The target is a maltose/galactoside acetyltransferase domain-containing protein from Parabacteroides, possibly just one domain of it: MKEINNYQRFLSGEYCNYLDAEVLEMIVKTQKCLSVLNDITTTEKERKEILSKMLGSIGIHSSIGYNFTCQCGKHIFIGEKTIINNNCTMMDENHIHIGDRVRLLAKKHKNTRPYIECKKGVNLIND

The starting binder is a 112-residue nanobody: EVQLVESGGGLVQAGGSLRLSCVASGITLSDNVLAWYRQPPGNERDWVATILLDETAYADSVKGRFTVSRDNAKNTLYLQMNSLEPEDTATYYCWDRDNKIWGQGTLVTVSS

Predicted complex (target, then binder):
Amino acid sequence: MKEINNYQRFLSGEYCNYLDAEVLEMIVKTQKCLSVLNDITTTEKERKEILSKMLGSIGIHSSIGYNFTCQCGKHIFIGEKTIINNNCTMMDENHIHIGDRVRLLAKKHKNTRPYIECKKGVNLIND
Amino acid sequence: EVQLVESGGGLVQAGGSLRLSCVASGITLSDNVLAWYRQPPGNERDWVATILLDETAYADSVKGRFTVSRDNAKNTLYLQMNSLEPEDTATYYCWDRDNKIWGQGTLVTVSS
């Protein structure tokens, strides 16, 4: 029987201690990355590099709009040519996979923001 | 009273190295998100490098040649610049994102 550490419990959605150093360090780092991403003074060159450091992966020609938020960042994997519109929230306690050429957009005139909460994994693909 | 002061700029031949320093006074750099920008003569200010906790990020034009670091005990941000090219000629500025403060800049001139 393999031991399951606190980070593995966090990833699987089981009870875990958010005060654990590994989980807390990841969350704090992600919050600082988000502050860079959402600052209007940040250049597109800097945004691109910070996204690649914060996310699990992001493919070429993909973009994330402003006012983006997430829990971990490292559990988000985005394919190529994918557009995540402004005001998206991804609660990525577990893995979120978004494929190629996906457009995650808020509907016009409804002021509805995209929200993804993942406790068991989520896969989104463009059909 | 609150300021960031860059130093270490100067004239250097292509292929040479320089180390820039940015010393804060009136504030502490701590775990702030810090960056270096540069403004080539006649051009817009352009992003060079960012340090964010234990992570560093670099513009493509400087990757592998420049290294950003900080020493919180000395309240100082550094930029080590190696293998300098004439295209690196610019005024270099440090930026404290948390406090929204720019330094005054230090001129780096790289001759061919």

The site is mostly helical. One stretch of the target supplies Val28, Lys29, Lys32, Cys33 and Val36, another supplies Lys45, Glu46, Glu49, Ile50, Lys53 and Met54, and the loop between them carries Asp39, Thr41 and Thr42. The nanobody meets this surface with all three CDR loops and some framework residues. Numbering is sequential along each chain, with no antibody scheme applied.

Nothing here has been assayed: every structure and every effect on binding is a model's prediction. Each step makes one or two replacements in the incumbent, the best binder so far, and is compared with it.

## Step 1: position 52

Leu52→Ile changes a CDR2 residue that rests against target Lys32 and Cys33. As a result, a large gain in affinity is predicted, and this design becomes the incumbent.

Ile52 keeps the same partners. Elsewhere, binder Glu55 shifts its packing from target Lys29 to Lys53, and binder Lys100 loses its salt bridge to target Asp39. These contacts do not explain so large a gain, though isoleucine, branched nearer the backbone, may fit the helix more snugly.

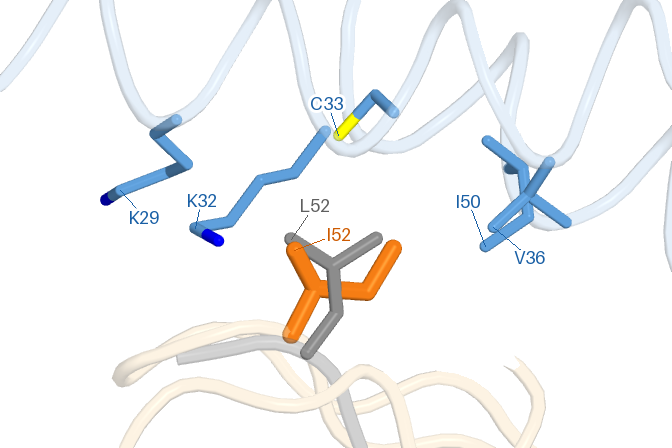
Leu52→Ile near target Lys29, Lys32, Cys33, Val36 and Ile50, with the old side chain gray, the new one orange and the target's residues blue. In every panel, a dashed line is a polar contact in that particular model; some don't hold up in repeat predictions, and the text doesn't count them.

## Step 2: positions 31 and 57

Asp31→Thr alters a CDR1 residue with a backbone hydrogen bond to target Lys32, while Ala57→Val enlarges a CDR2 residue that only grazes target Glu49, Ile50 and Lys53. With both in place, predicted binding is about the same as the incumbent's, and neither is kept.

Thr31 retains the hydrogen bond, and Val57 now packs against all three neighbours. The added contact brings no evident benefit in this pairing.

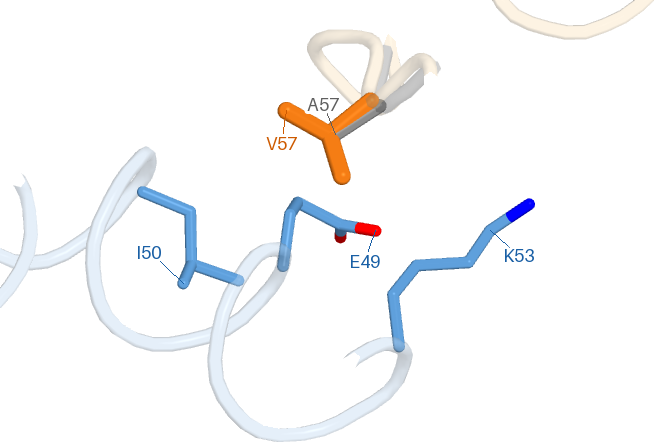
Ala57→Val beside target Glu49, Ile50 and Lys53.

## Step 3: positions 52 and 97

Ile52→Phe puts a ring where the binder meets target Lys32 and Cys33. Arg97→Val removes a CDR3 side chain that lies on target Val36, forms salt bridges with Asp39 and Glu46, and hydrogen-bonds to Thr42. The mutant is expected to bind far less avidly than the incumbent.

No reliable pose emerges. Phenylalanine may be too bulky, and valine cannot make arginine's polar contacts, so either could be responsible.

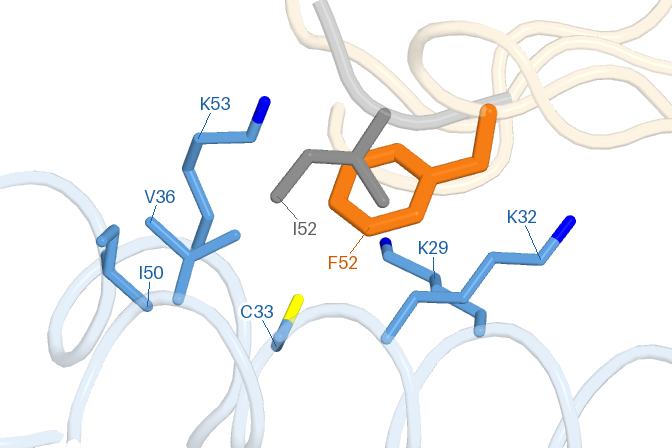
Ile52→Phe among target Lys29, Lys32, Cys33, Val36, Ile50 and Lys53.

## Step 4: position 54

Asp54→Leu replaces a CDR2 residue that forms a salt bridge with target Lys29 in the incumbent. In the model, this looks like a step backward.

Leu54 finds no lasting contact, although binder Glu55 now leans on that lysine. Losing the charge pair without gaining any packing at position 54 is the likely cost.

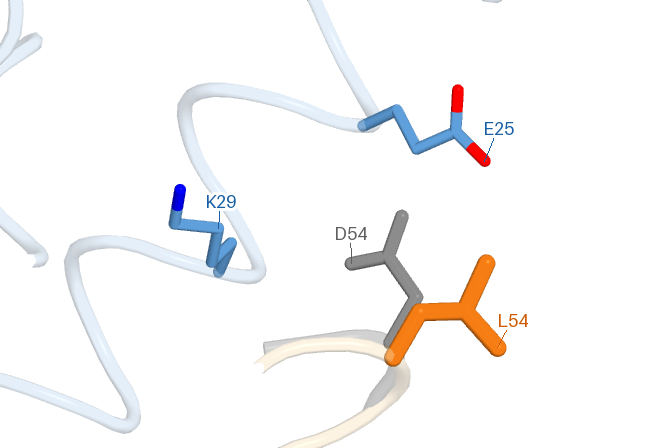
Asp54→Leu near target Glu25 and Lys29.

## Step 5: positions 55 and 58

Glu55→Pro and Tyr58→Leu both fall in CDR2, where the glutamate packs and pairs with target Lys53 and the tyrosine just brushes target Glu49. Together they cause a large loss of predicted affinity.

Pro55 rests on target Lys29 instead, and Leu58 stays peripheral. Proline may distort the loop as well as giving up the Lys53 contact, but its effect is not isolated.

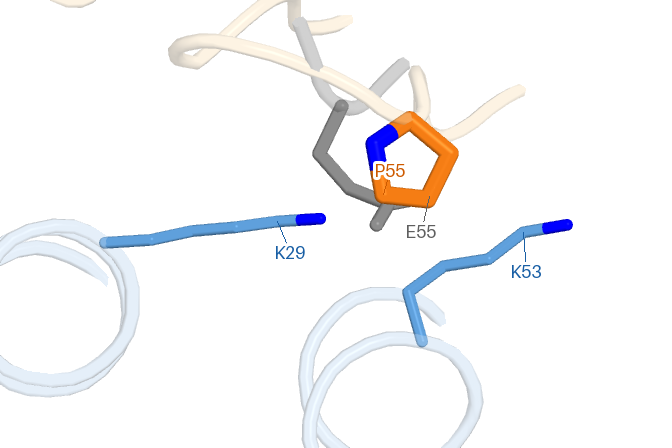
Glu55→Pro with target Lys29 and Lys53.

## Step 6: positions 52 and 53

Ile52→Phe is paired with Leu53→Ile. The old CDR2 residues sit side by side, Ile52 on target Lys32 and Cys33, and Leu53 on target Lys29 and Lys32. With these replacements, modelled binding is much weaker than the incumbent's.

The model cannot place this binder with confidence. Both designs carrying Phe52 fare badly, which suggests crowding, though each also carries another change.

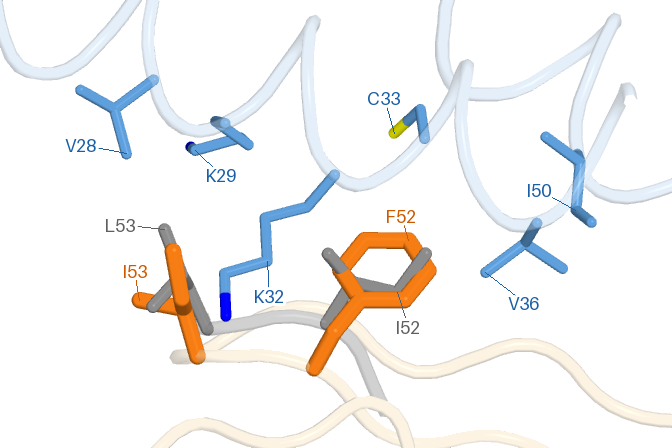
Ile52→Phe and Leu53→Ile near target Val28, Lys29, Lys32, Cys33, Val36 and Ile50.

## Step 7: positions 33 and 100

Val33→Thr adds a hydroxyl to a CDR1 residue that packs against target Val36. Lys100→Asp reverses a CDR3 charge lying at the fringe of target Asp39. The mutant is predicted to bind far less avidly.

Its pose is too uncertain to read contacts from. Repulsion between the new aspartate and target Asp39 is plausible, as is a penalty for setting a polar group against valine.

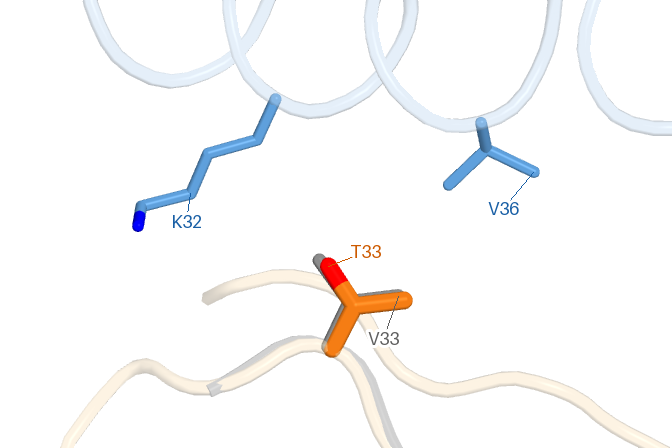
Val33→Thr near target Lys32 and Val36, with the variant laid onto the earlier design's pose.

## Step 8: position 33

Val33→Ser makes the binder's contact with target Val36 smaller and polar. The prediction looks like a wash, so valine stays.

Ser33 only skims target Lys32 and Val36, but binder Ile52 now reaches Val36, and binder Lys100 regains its salt bridge to target Asp39, perhaps compensating. Since a polar residue is tolerated here, Asp100 becomes the likelier culprit in step 7.

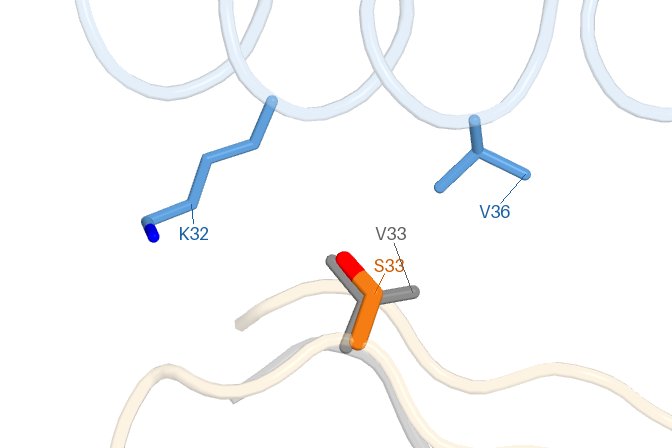
Val33→Ser near target Lys32 and Val36.

## Step 9: positions 55 and 56

Glu55→Leu and Thr56→Pro change adjacent CDR2 residues that engage target Lys53, the first by packing and a salt bridge, the second by a backbone hydrogen bond. Predicted affinity is neither gained nor lost, and the incumbent stands.

Leu55 lies against target Lys29 and Lys53, while Pro56 loses the hydrogen bond and hardly reaches Lys53. A gain and a loss may be cancelling. The salt bridge at position 55 seems dispensable, so its loss alone probably does not explain step 5.

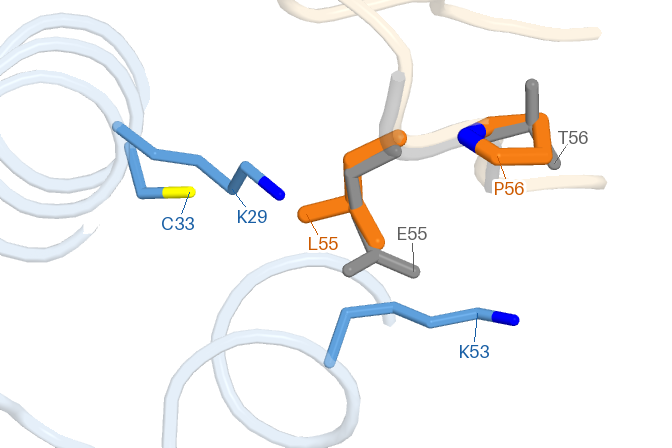
Glu55→Leu and Thr56→Pro near target Lys29, Cys33 and Lys53.

## Step 10: position 31

Asp31→Thr now appears alone, at the residue hydrogen-bonded to target Lys32. With it in place, computed binding roughly matches the incumbent's.

The bond survives, presumably because a backbone contact asks little of the side chain. This also suggests that Val57 has little effect by itself in step 2.

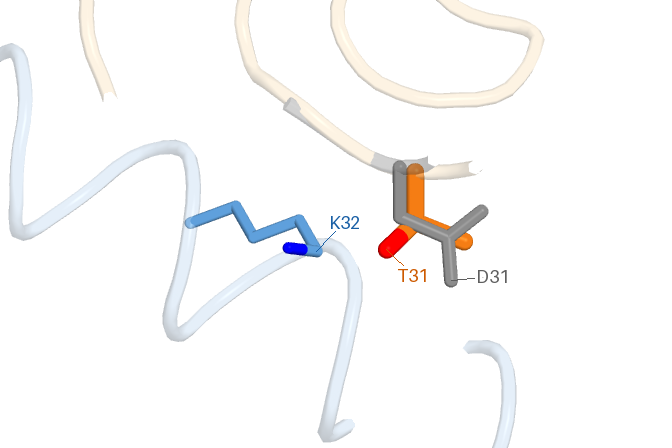
Asp31→Thr beside target Lys32.

## Step 11: position 57

Ala57→Leu lengthens the side chain that lightly touches target Glu49, Ile50 and Lys53. The mutant is expected to bind much as the incumbent does, and is not kept.

Leu57 packs against all three, as valine does. There seems to be room here, but filling it is not enough to help.

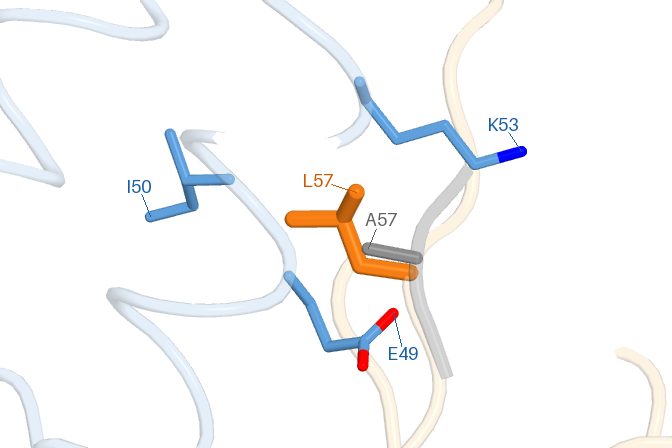
Ala57→Leu beside target Glu49, Ile50 and Lys53.

## Step 12: position 58

Tyr58→Ile removes a ring that makes only glancing contact with target Glu49. By the model's account, this is a wash.

Ile58 is equally marginal, so the ring probably contributes little. That points further toward Pro55 as the trouble in step 5.

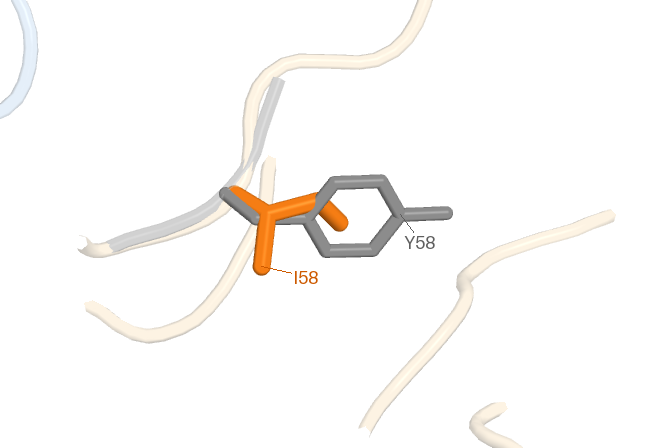
Tyr58→Ile, with no target residue close enough to be drawn.

## Step 13: positions 56 and 58

Thr56→Trp enlarges the residue whose backbone bonds to target Lys53, and Tyr58→His changes the one skirting target Glu49. As a result, predicted affinity is lost.

Both positions keep their contacts. Binder Glu55 stops packing on target Lys53, while binder Lys100 pairs with target Asp39. The bulky tryptophan may unsettle the loop, but histidine cannot be ruled out.

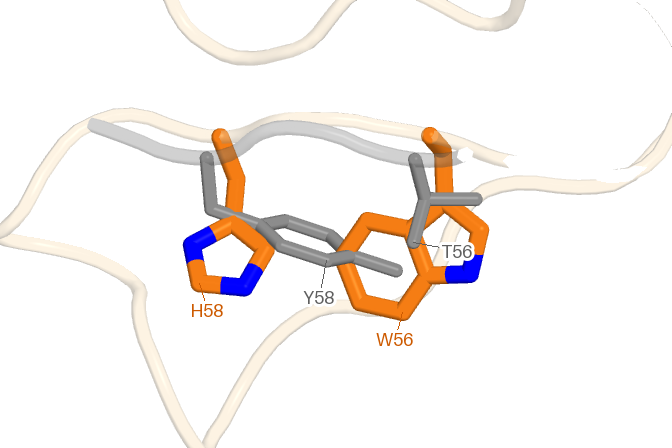
Thr56→Trp and Tyr58→His, with no target residue close enough to be drawn.

## Step 14: positions 54 and 97

Asp54→Gln neutralizes the partner of target Lys29, and Arg97→Lys changes the residue that engages target Val36, Asp39, Thr42 and Glu46. With both in place, predicted binding is far weaker than the incumbent's.

Gln54 makes no steady contact, and Lys97 keeps only the packing on Val36. New contacts from binder Glu55 to target Lys29 and binder Lys100 to target Asp39 do not make up for it. Lysine preserves the charge but apparently cannot bridge several partners as arginine's broad guanidinium group does. Both replacements may contribute.

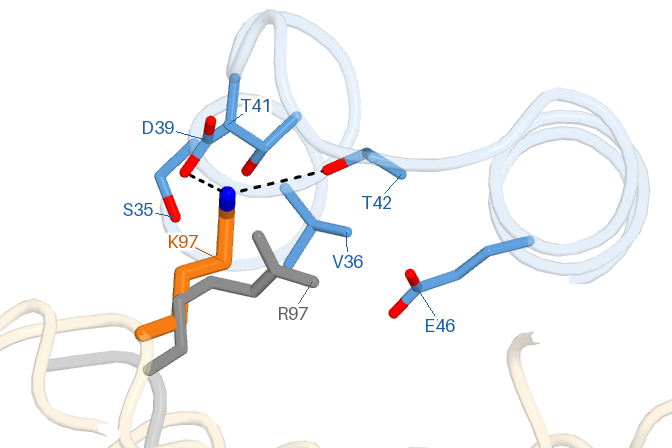
Arg97→Lys among target Ser35, Val36, Asp39, Thr41, Thr42 and Glu46.

## Step 15: position 58

Tyr58→Trp puts a larger ring at the position that grazes target Glu49. The model expects this mutant to bind just as the incumbent does.

Trp58 remains on the periphery, which probably explains the indifference. Binder Val33 picks up target Lys32, binder Thr50 picks up target Ile50, and binder Glu55 moves its packing from target Lys53 to Lys29, with no net benefit.

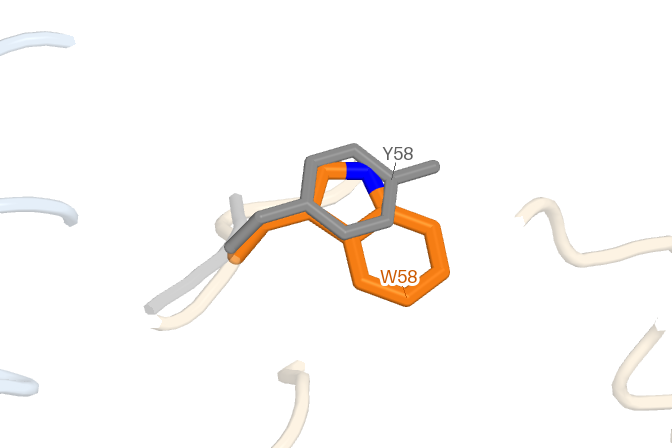
Tyr58→Trp, with no target residue close enough to be drawn.

## Step 16: positions 55 and 57

Glu55→Leu replaces the residue that packs and pairs with target Lys53, and Ala57→Val replaces the one that brushes target Glu49, Ile50 and Lys53. In the prediction this looks like an improvement, and the pair joins Ile52 in the new incumbent.

Leu55 packs against Lys53 without a salt bridge, and Val57 packs against Glu49, Ile50 and Lys53. Lysine's long hydrocarbon stem may suit nonpolar neighbours on either side. Each replacement appears in an earlier neutral design, so the credit goes to the pair.

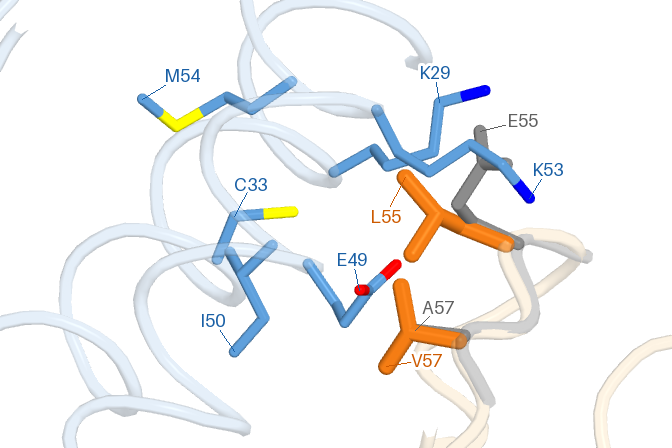
Ala57→Val and Glu55→Leu near target Lys29, Cys33, Glu49, Ile50, Lys53 and Met54.

## Step 17: position 31

Asp31→Asn removes the charge from the residue whose backbone bonds to target Lys32. No affinity is predicted to be gained or lost, and aspartate stays.

Asn31 keeps the bond, as threonine does, so the charge appears unimportant.

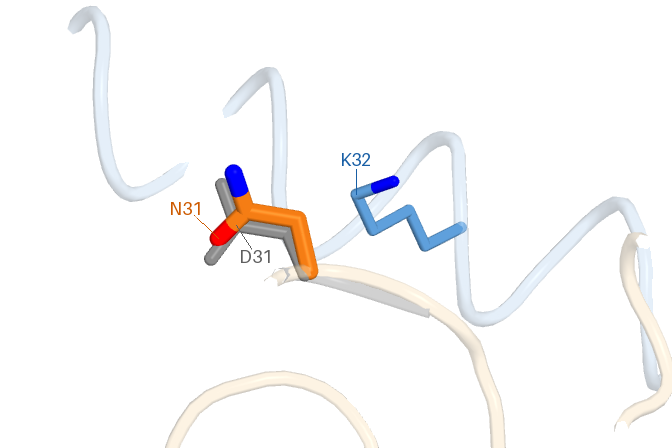
Asp31→Asn beside target Lys32.

## What this target asks of a binder

The best design is the one from step 16, which carries Leu52→Ile, Glu55→Leu and Ala57→Val: EVQLVESGGGLVQAGGSLRLSCVASGITLSDNVLAWYRQPPGNERDWVATIILDLTVYADSVKGRFTVSRDNAKNTLYLQMNSLEPEDTATYYCWDRDNKIWGQGTLVTVSS

It is predicted to bind far better than the starting nanobody, and its interface is modelled with confidence.

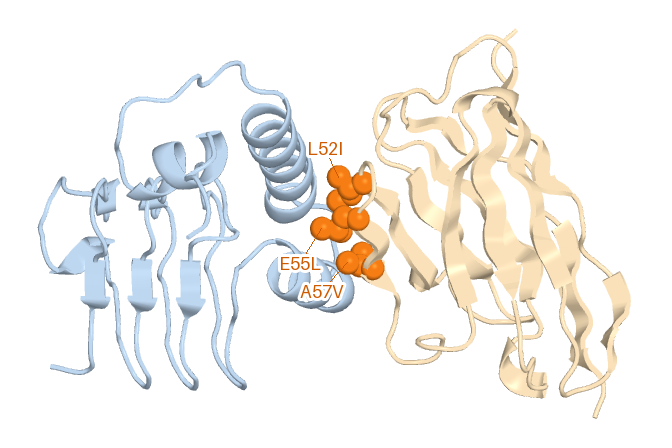
The whole final complex, with the target pale blue, the binder pale orange and the side chains that differ from the start as orange spheres.

The predictions favor medium-sized aliphatic side chains in CDR2. Isoleucine at binder position 52 sits on target Lys32, Cys33 and Val36, with Leu53 alongside on target Lys29 and Lys32. Binder Leu55 and Val57 work together around target Lys53, where Thr56 adds a backbone hydrogen bond.

They also favor keeping binder Asp54 opposite target Lys29, and binder Arg97 among target Asp39, Thr42 and Glu46. In the framework, Trp47 packs on target Lys45, Glu46 and Glu49, Lys63 pairs with Glu49, and Asp60 sits near that same negative charge. These residues go untested, as does binder Thr50, which hydrogen-bonds to target Glu46.

Binder positions 31 and 58 seem permissive, and 33 accepts serine. The predictions disfavor leucine at 54 and, less certainly because they come in paired replacements, phenylalanine at 52, proline at 55, tryptophan at 56, aspartate at 100 and the loss of arginine at 97.